Student: The target is an EthD domain-containing protein from Actinomycetes, possibly a single domain of it. Its site combines a helical face with neighbouring loops and a strand.

Target: MTILYGTPTDPAAFREYYMQTHVPLARKMTGLTGWNLQWTDGNPDWILVAELYAEDKAAMDAVLASPEGRAASADLDNFVTGGVVFLTGEEEQVALS

Starting antibody Fv: VH: QVQLQESGPGLVKPSETLSLTCTVSGFSINSGSSHWVRQAPGKGLEWLGVIFIDGATNYNTPFTSRLTISVDTSKNQFSLKLSSVTAADTAVYYCARSDHMPLLHWGQGTLVTVSS VL: EIVLTQSPDFQSVTPKEKVTITCRASQSVYFFLHWYQQKPDQSPKLLIKHVDELESGIPSRFSGSGSGTDFTLTINSLEAEDAATYYCQQRILNGATFGQGTKLEIK

This is the structural model for those sequences.
Amino acid sequence: MTILYGTPTDPAAFREYYMQTHVPLARKMTGLTGWNLQWTDGNPDWILVAELYAEDKAAMDAVLASPEGRAASADLDNFVTGGVVFLTGEEEQVALS
Amino acid sequence: QVQLQESGPGLVKPSETLSLTCTVSGFSINSGSSHWVRQAPGKGLEWLGVIFIDGATNYNTPFTSRLTISVDTSKNQFSLKLSSVTAADTAVYYCARSDHMPLLHWGQGTLVTVSS
Amino acid sequence: EIVLTQSPDFQSVTPKEKVTITCRASQSVYFFLHWYQQKPDQSPKLLIKHVDELESGIPSRFSGSGSGTDFTLTINSLEAEDAATYYCQQRILNGATFGQGTKLEIK
Repeated sequence: MTILYGTPTDPAAFREYYMQTHVPLARKMTGLTGWNLQWTDGNPDWILVAELYAEDKAAMDAVLASPEGRAASADLDNFVTGGVVFLTGEEEQVALS
Repeated sequence: QVQLQESGPGLVKPSETLSLTCTVSGFSINSGSSHWVRQAPGKGLEWLGVIFIDGATNYNTPFTSRLTISVDTSKNQFSLKLSSVTAADTAVYYCARSDHMPLLHWGQGTLVTVSS
Repeated sequence: EIVLTQSPDFQSVTPKEKVTITCRASQSVYFFLHWYQQKPDQSPKLLIKHVDELESGIPSRFSGSGSGTDFTLTINSLEAEDAATYYCQQRILNGATFGQGTKLEIK
């Protein structure tokens, strides 16, 4: 699952809340196989791209449906002001030489 | 106890600006979001827009050119201005505050009639 | 734009019956789906948050279910005071949409 966070009016406040409050809350979720963050380089539309991984779609749905997943989703109301987009899909690995 | 109260003129002339204020008590506007919702007589709920504490706004698409929502944290108030009103803007206007996403706290609503 | 379509628009019901109201979203709203009750001349009242979580003070005869695009509000053993209009609402962050409403009347 990819989460695109829209650039807020106060990027510094967003980053502080995300790292100090949201991340500790969301770390209580179990069932993820990976979680990466990409802070963009001053993009006017998007401040953060989060990548969440689970074994399959059913596993991801179970993580999101858990009490901890719902608490993480509900917490978005506290710091997301520039919008958010959720993207799901299958990942294809391209072999590199 | 959180309470919201809408205030403003109940009658507005066509082409003028509808202006309402929501006063919040029992809680400081420091988190979550502040919303305006309206309901035309006999019709369903229509979401108008939201303002966040950082001043960011988002308006329902039909209203983007006419709607302005503002917040005054020192007065614990947020406001709505809807310009160029017509009879179609006659409705009960509600202010509401979110709590972990849903709109938990609602004002009593105020009827605004647009008439000559 | 996310459109919520409720079904039915109207239902005449008998006390003690089980009532089911559906809400279908035009695209996934995940668990950002909430239910409100509105009685005549009153403000909307939050019943169920995040699909299936009862708000404090709401009777246990109300329940919610679903995920993604298909959601259900259930009233087990309807009471006369449940005659009202019911709205589903999605709120994916800085926007919101209400369903058109479902009016329940007591027979």

How do they meet?

Tutor: All structures and binding effects here come from computation rather than measurement. Numbering is sequential along each chain, not an antibody scheme. Target D77 hydrogen-bonds with VH S98 and the backbone of VH H100 and M101, and forms a salt bridge with VL R91. VH F52 and D54 meet target T81. VL Y30, F32 and I92 surround target F86, while VL D52 and E53 pair with target R70.

Student: Does the antibody bind better with VL R91K?

Tutor: No, it is predicted to bind worse. This CDR-L3 position loses its salt bridge to target D77, and VH M101 loses packing against target A74 and D77, although new hydrogen bonds appear elsewhere. Lysine keeps the charge, so arginine's reach and broad tip probably matter. VL R91 stays.

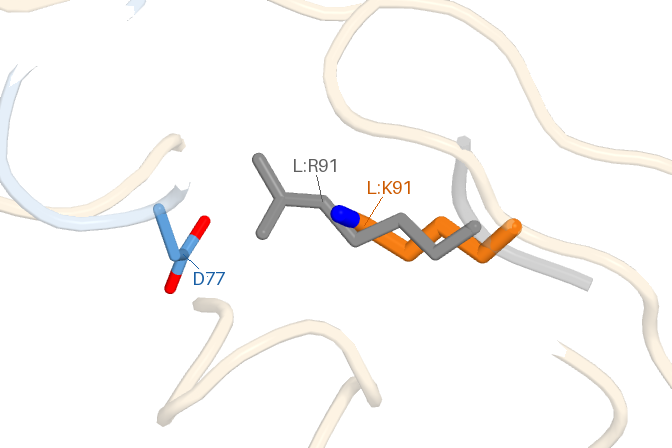
VL R91K beside target D77, with the old side chain gray, the new one orange and target residues blue. Each close-up shows one of several predicted models, with close polar atoms joined by dashes; the discussion ignores those that don't recur across predictions.

Student: Is VH D99L bad news for binding?

Tutor: Yes, the prediction is far worse. In CDR-H3, D99 only grazes target D77, yet the variant cannot be placed reliably on the target. That faint contact doesn't explain the loss; perhaps aspartate supports the loop's shape.

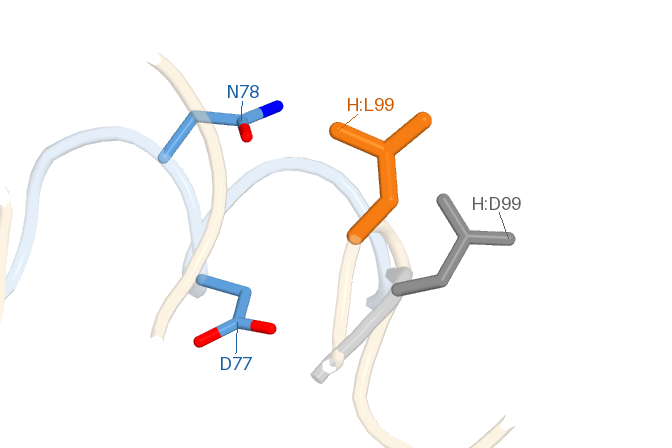
VH D99L near target D77 and N78.

Student: Is VH F52L with VL N94S worth synthesizing for tighter binding?

Tutor: No, it is expected to bind far worse. VH F52 in CDR-H2 rests against target T81, while VL N94 in CDR-L3 skims target T81, G82 and G83. The variant has no dependable binding arrangement. Losing the aromatic face may hurt, but the two effects can't be separated.

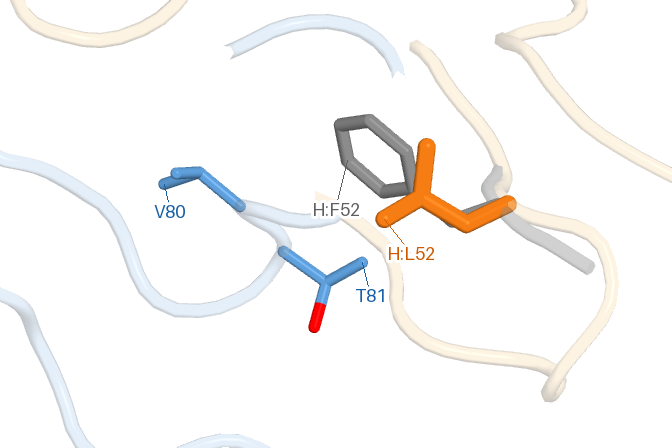
VH F52L near target V80 and T81, with the variant laid onto the earlier design's pose.

Student: Would VL N94Y hold the target more firmly?

Tutor: No, far less firmly in the prediction. Asparagine's light touch on target T81 through G83 gives way to an uncertain placement. A rigid, bulky ring may fit poorly against that loop.

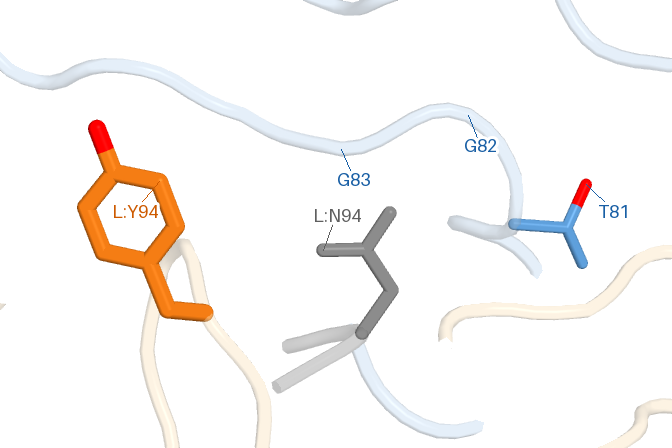
VL N94Y near target T81, G82 and G83, overlaid on the earlier design's pose.

Student: Up, down or flat: how does VH D54Q with VL F32Y affect binding?

Tutor: Predicted binding goes sharply down. VH D54 in CDR-H2 hydrogen-bonds to target T81, and VL F32 in CDR-L1 lies against target S73 and F86. The new contacts are unresolved. A longer, neutral glutamine could spoil the hydrogen bond, or tyrosine's hydroxyl could crowd the packing.

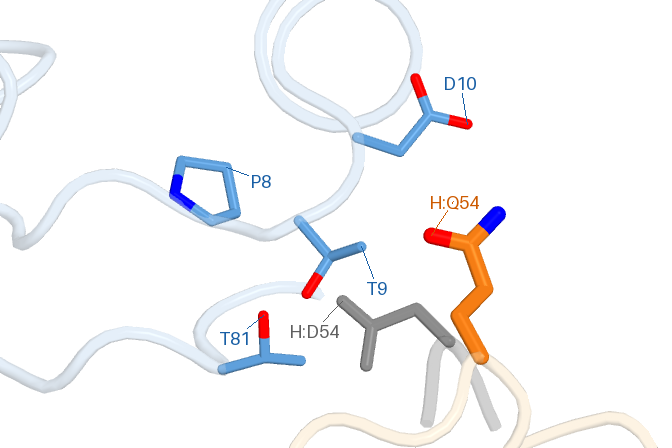
VH D54Q near target T9, D10 and T81, overlaid on the earlier design's pose.

Student: Is VH S33K with VH D54Y worth pursuing?

Tutor: No, computed binding is far worse. VH S33 in CDR-H1 brushes target D77, and VH D54 supplies the bond to target T81. No convincing complex emerges with these larger side chains, either of which might crowd the interface.

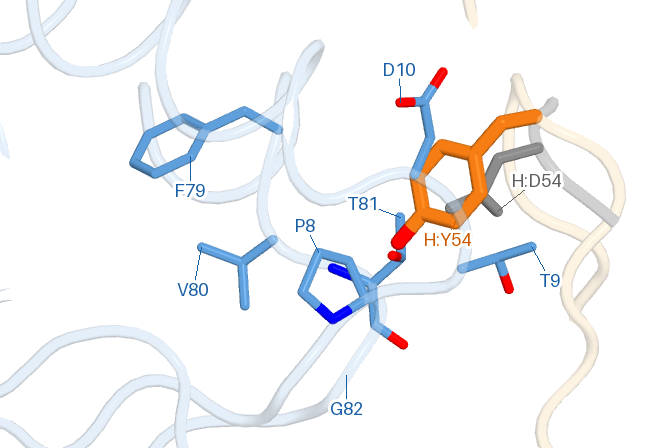
VH D54Y near target T9, F79 and T81, overlaid on the earlier design's pose.

Student: Does it bind better with VH S31R and VL D52G?

Tutor: No, it is modelled as far worse. VH S31 in CDR-H1 scarcely reaches target N78, whereas VL D52 in CDR-L2 forms a salt bridge with target R70. Removing that charge is a plausible cause, but the variant's placement is uncertain and arginine could contribute. The starting antibody remains the best design so far.

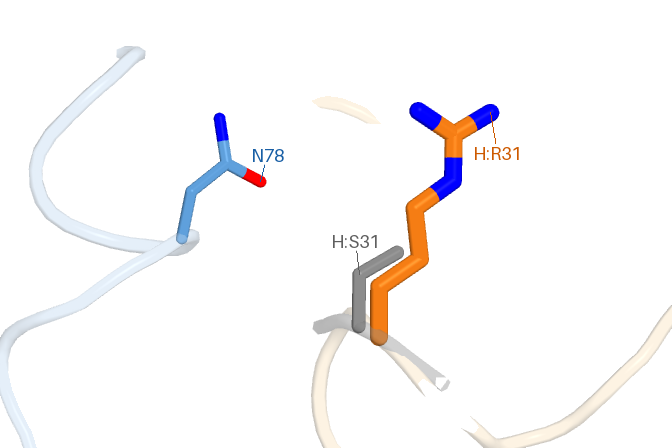
VH S31R near target N78, overlaid on the earlier design's pose.

Student: Is VL N94K bad news for binding?

Tutor: No, it's good news: predicted binding improves. Where asparagine hardly touches, lysine lies against target G82 and G83. VH A56 also gains contact with target T81, and VL L93 with target D77, while VH M101 leaves target A74. Lysine's flexible chain may follow the glycine loop in a way tyrosine's ring cannot. This becomes the best design so far.

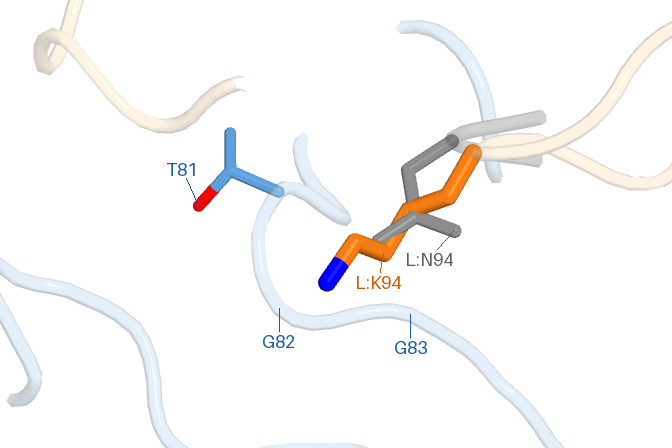
VL N94K beside target T81, G82 and G83.

Student: On that background, is VH I53R with VL Y30F worth synthesizing?

Tutor: Probably not; predicted binding is about unchanged. VH I53 in CDR-H2 has no stable contact, whereas arginine hydrogen-bonds to the backbone of target N78 and F79 and leans on F79. VL position 30 in CDR-L1 meets target F86 with either ring, and VH A56 loses target T81. The extra bonds bring no evident net gain, and neither replacement is kept here.

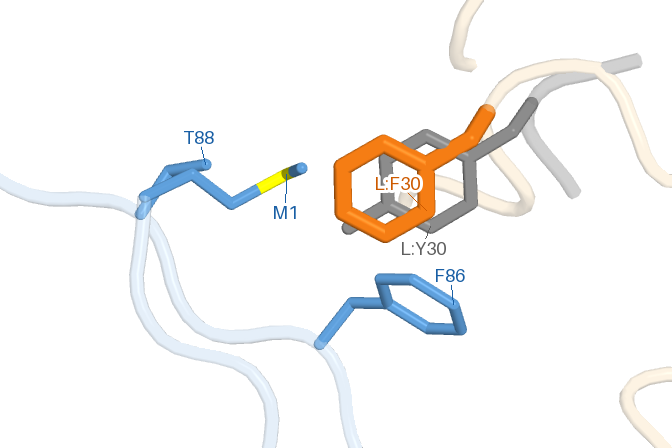
VL Y30F near target M1, F86 and T88.

Student: Would VH F52H with VH D54N hold the target more firmly?

Tutor: No, the expected hold is far weaker. In the best design so far, both original residues meet target T81, and VH D54 also touches target T9. The variant has no trustworthy placement. A more polar ring and a lost charge arrive together, and either could unsettle this patch.

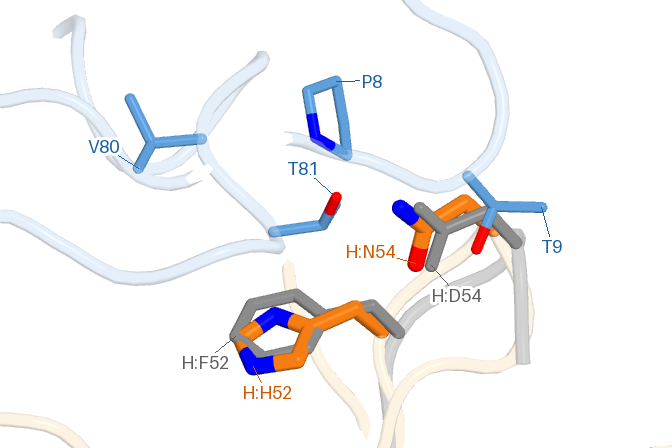
VH D54N and F52H near target T9, V80 and T81, overlaid on the earlier design's pose.

Student: Up, down or flat for VH H100G?

Tutor: Far down, by prediction. This CDR-H3 position keeps its backbone hydrogen bond to target D77 but loses its packing against target A74. Other contacts shift, with VH S33 gaining a bond to target D77 and VH D54 leaving target T9. Glycine removes contact surface and probably loosens the loop.

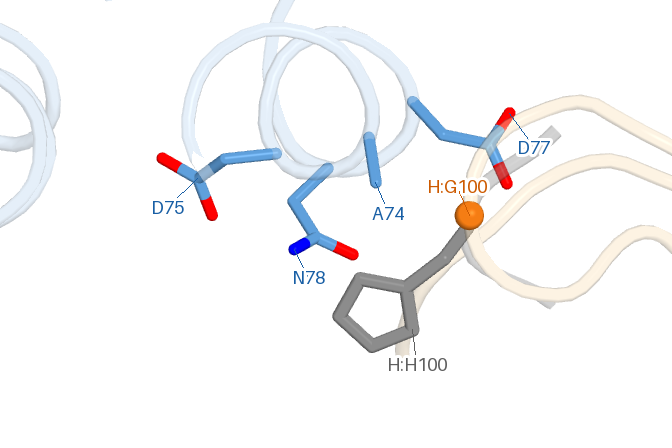
VH H100G near target A74, D75, D77 and N78.

Student: Is VH F52H with VL Y30F worth pursuing?

Tutor: No, modelled binding is far worse. VH H52 still meets target T81, and VL F30 keeps target F86 while adding T88, so the contacts don't explain the drop. VL Y30F is tolerated alongside VH I53R, which casts suspicion on histidine without isolating it.

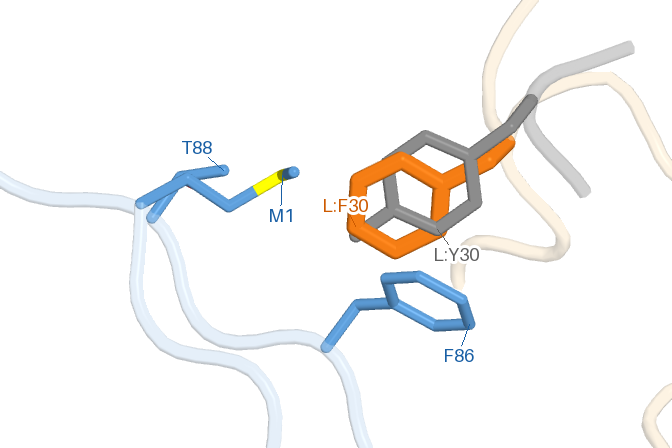
VL Y30F beside target M1, F86 and T88.

Student: Does it bind better with VH D54N and VL Y30F?

Tutor: No, the prediction is far worse. The original residues contact target T9 and T81, and target F86, respectively; the variant's contacts can't be assigned reliably. Asparagine is close to aspartate in size, so charge or hydrogen-bond acceptance may matter, though VL Y30F could share responsibility.

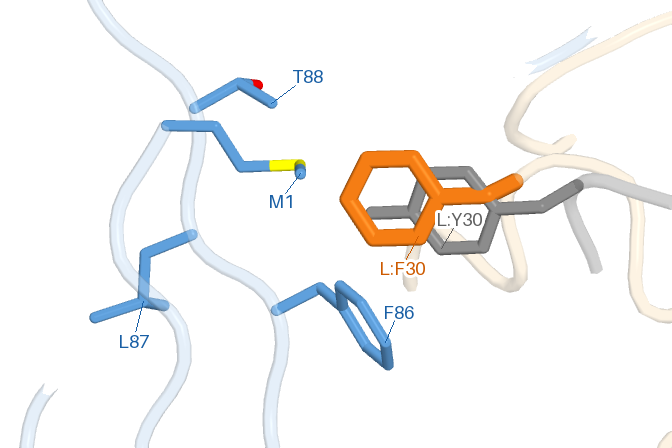
VL Y30F near target M1, F86, L87 and T88.

Student: Is VH I53R with VL L93S bad news?

Tutor: No, it's good news, with better computed binding. VH R53 hydrogen-bonds to the backbone of target N78, where isoleucine makes no lasting contact. In CDR-L3, VL L93 touches target L76, D77, V80 and V84; serine keeps only V84 but adds a hydrogen bond to its backbone. VH M101 regains target A74, while VH A56 loses target T81. Accessible backbone probably suits these polar side chains, though neither earns sole credit. Both join VL N94K in the best design so far.

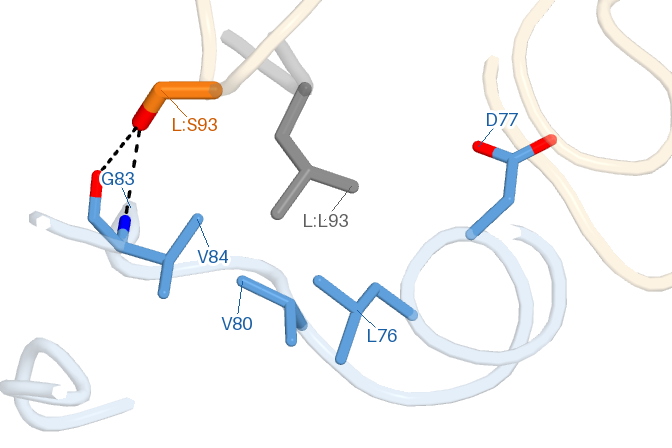
VL L93S near target L76, D77, V80 and V84.

Student: Up, down or flat for VH D54R?

Tutor: Steeply down in the prediction. Aspartate's contacts with target T9 and T81 give way to arginine resting on target A13. Hydrogen bonds form elsewhere, but VL S93 loses its bond to target V84. The long, positive side chain seems to shift how the antibody sits.

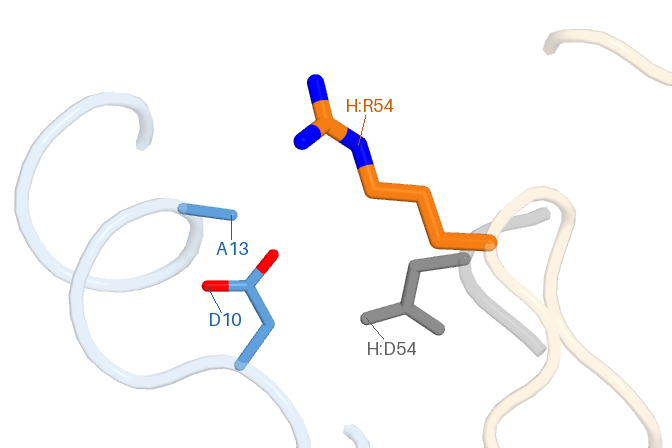
VH D54R near target D10 and A13, with the old binder laid onto the new pose.

Student: Is VH H100G worth pursuing on this background?

Tutor: No, it is predicted to bind worse. The backbone bond to target D77 survives, but VH positions 100 and 101 both lose target A74. New packing between VL E53 and target R70 apparently doesn't compensate, so histidine stays.

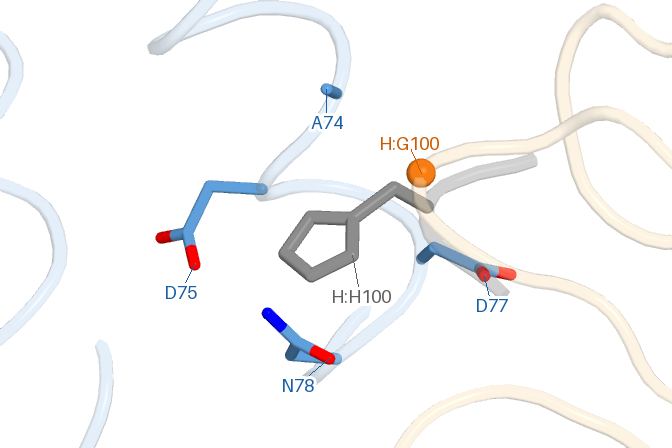
VH H100G beside target A74, D75, D77 and N78.

Student: Which design is best overall?

Tutor: The one carrying VH I53R, VL L93S and VL N94K. It is predicted to bind far better than the start, with a confidently modelled interface.

Final design: VH: QVQLQESGPGLVKPSETLSLTCTVSGFSINSGSSHWVRQAPGKGLEWLGVIFRDGATNYNTPFTSRLTISVDTSKNQFSLKLSSVTAADTAVYYCARSDHMPLLHWGQGTLVTVSS VL: EIVLTQSPDFQSVTPKEKVTITCRASQSVYFFLHWYQQKPDQSPKLLIKHVDELESGIPSRFSGSGSGTDFTLTINSLEAEDAATYYCQQRISKGATFGQGTKLEIK

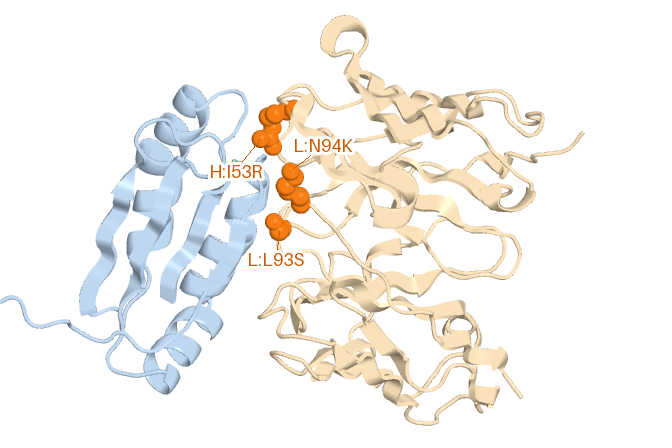
The whole final complex, with the target pale blue, the binder pale orange and side chains that differ from the start as orange spheres.

Student: What does this target want from a binder?

Tutor: The predictions favor surrounding target D77 with arginine at VL 91, a hydroxyl at VH 98 and the CDR-H3 backbone, with VH H100 and M101 covering target A74. Target T81 suits phenylalanine at VH 52 and a short acid at VH 54. The best design also retains VL aromatics at 30 through 32 across the target helices and F86, and VL D52 opposite target R70.

They also favor flexible lysine at VL 94 against the target's glycine loop and, as a pair, VH R53 and VL S93 bonding to target backbone. They disfavor lysine at VL 91, tyrosine at VL 94, leucine at VH 99, glycine at VH 100 and arginine at VH 54. Every variant replacing VH F52 or D54 has far worse predicted binding, although most carry a second replacement, so both are best preserved.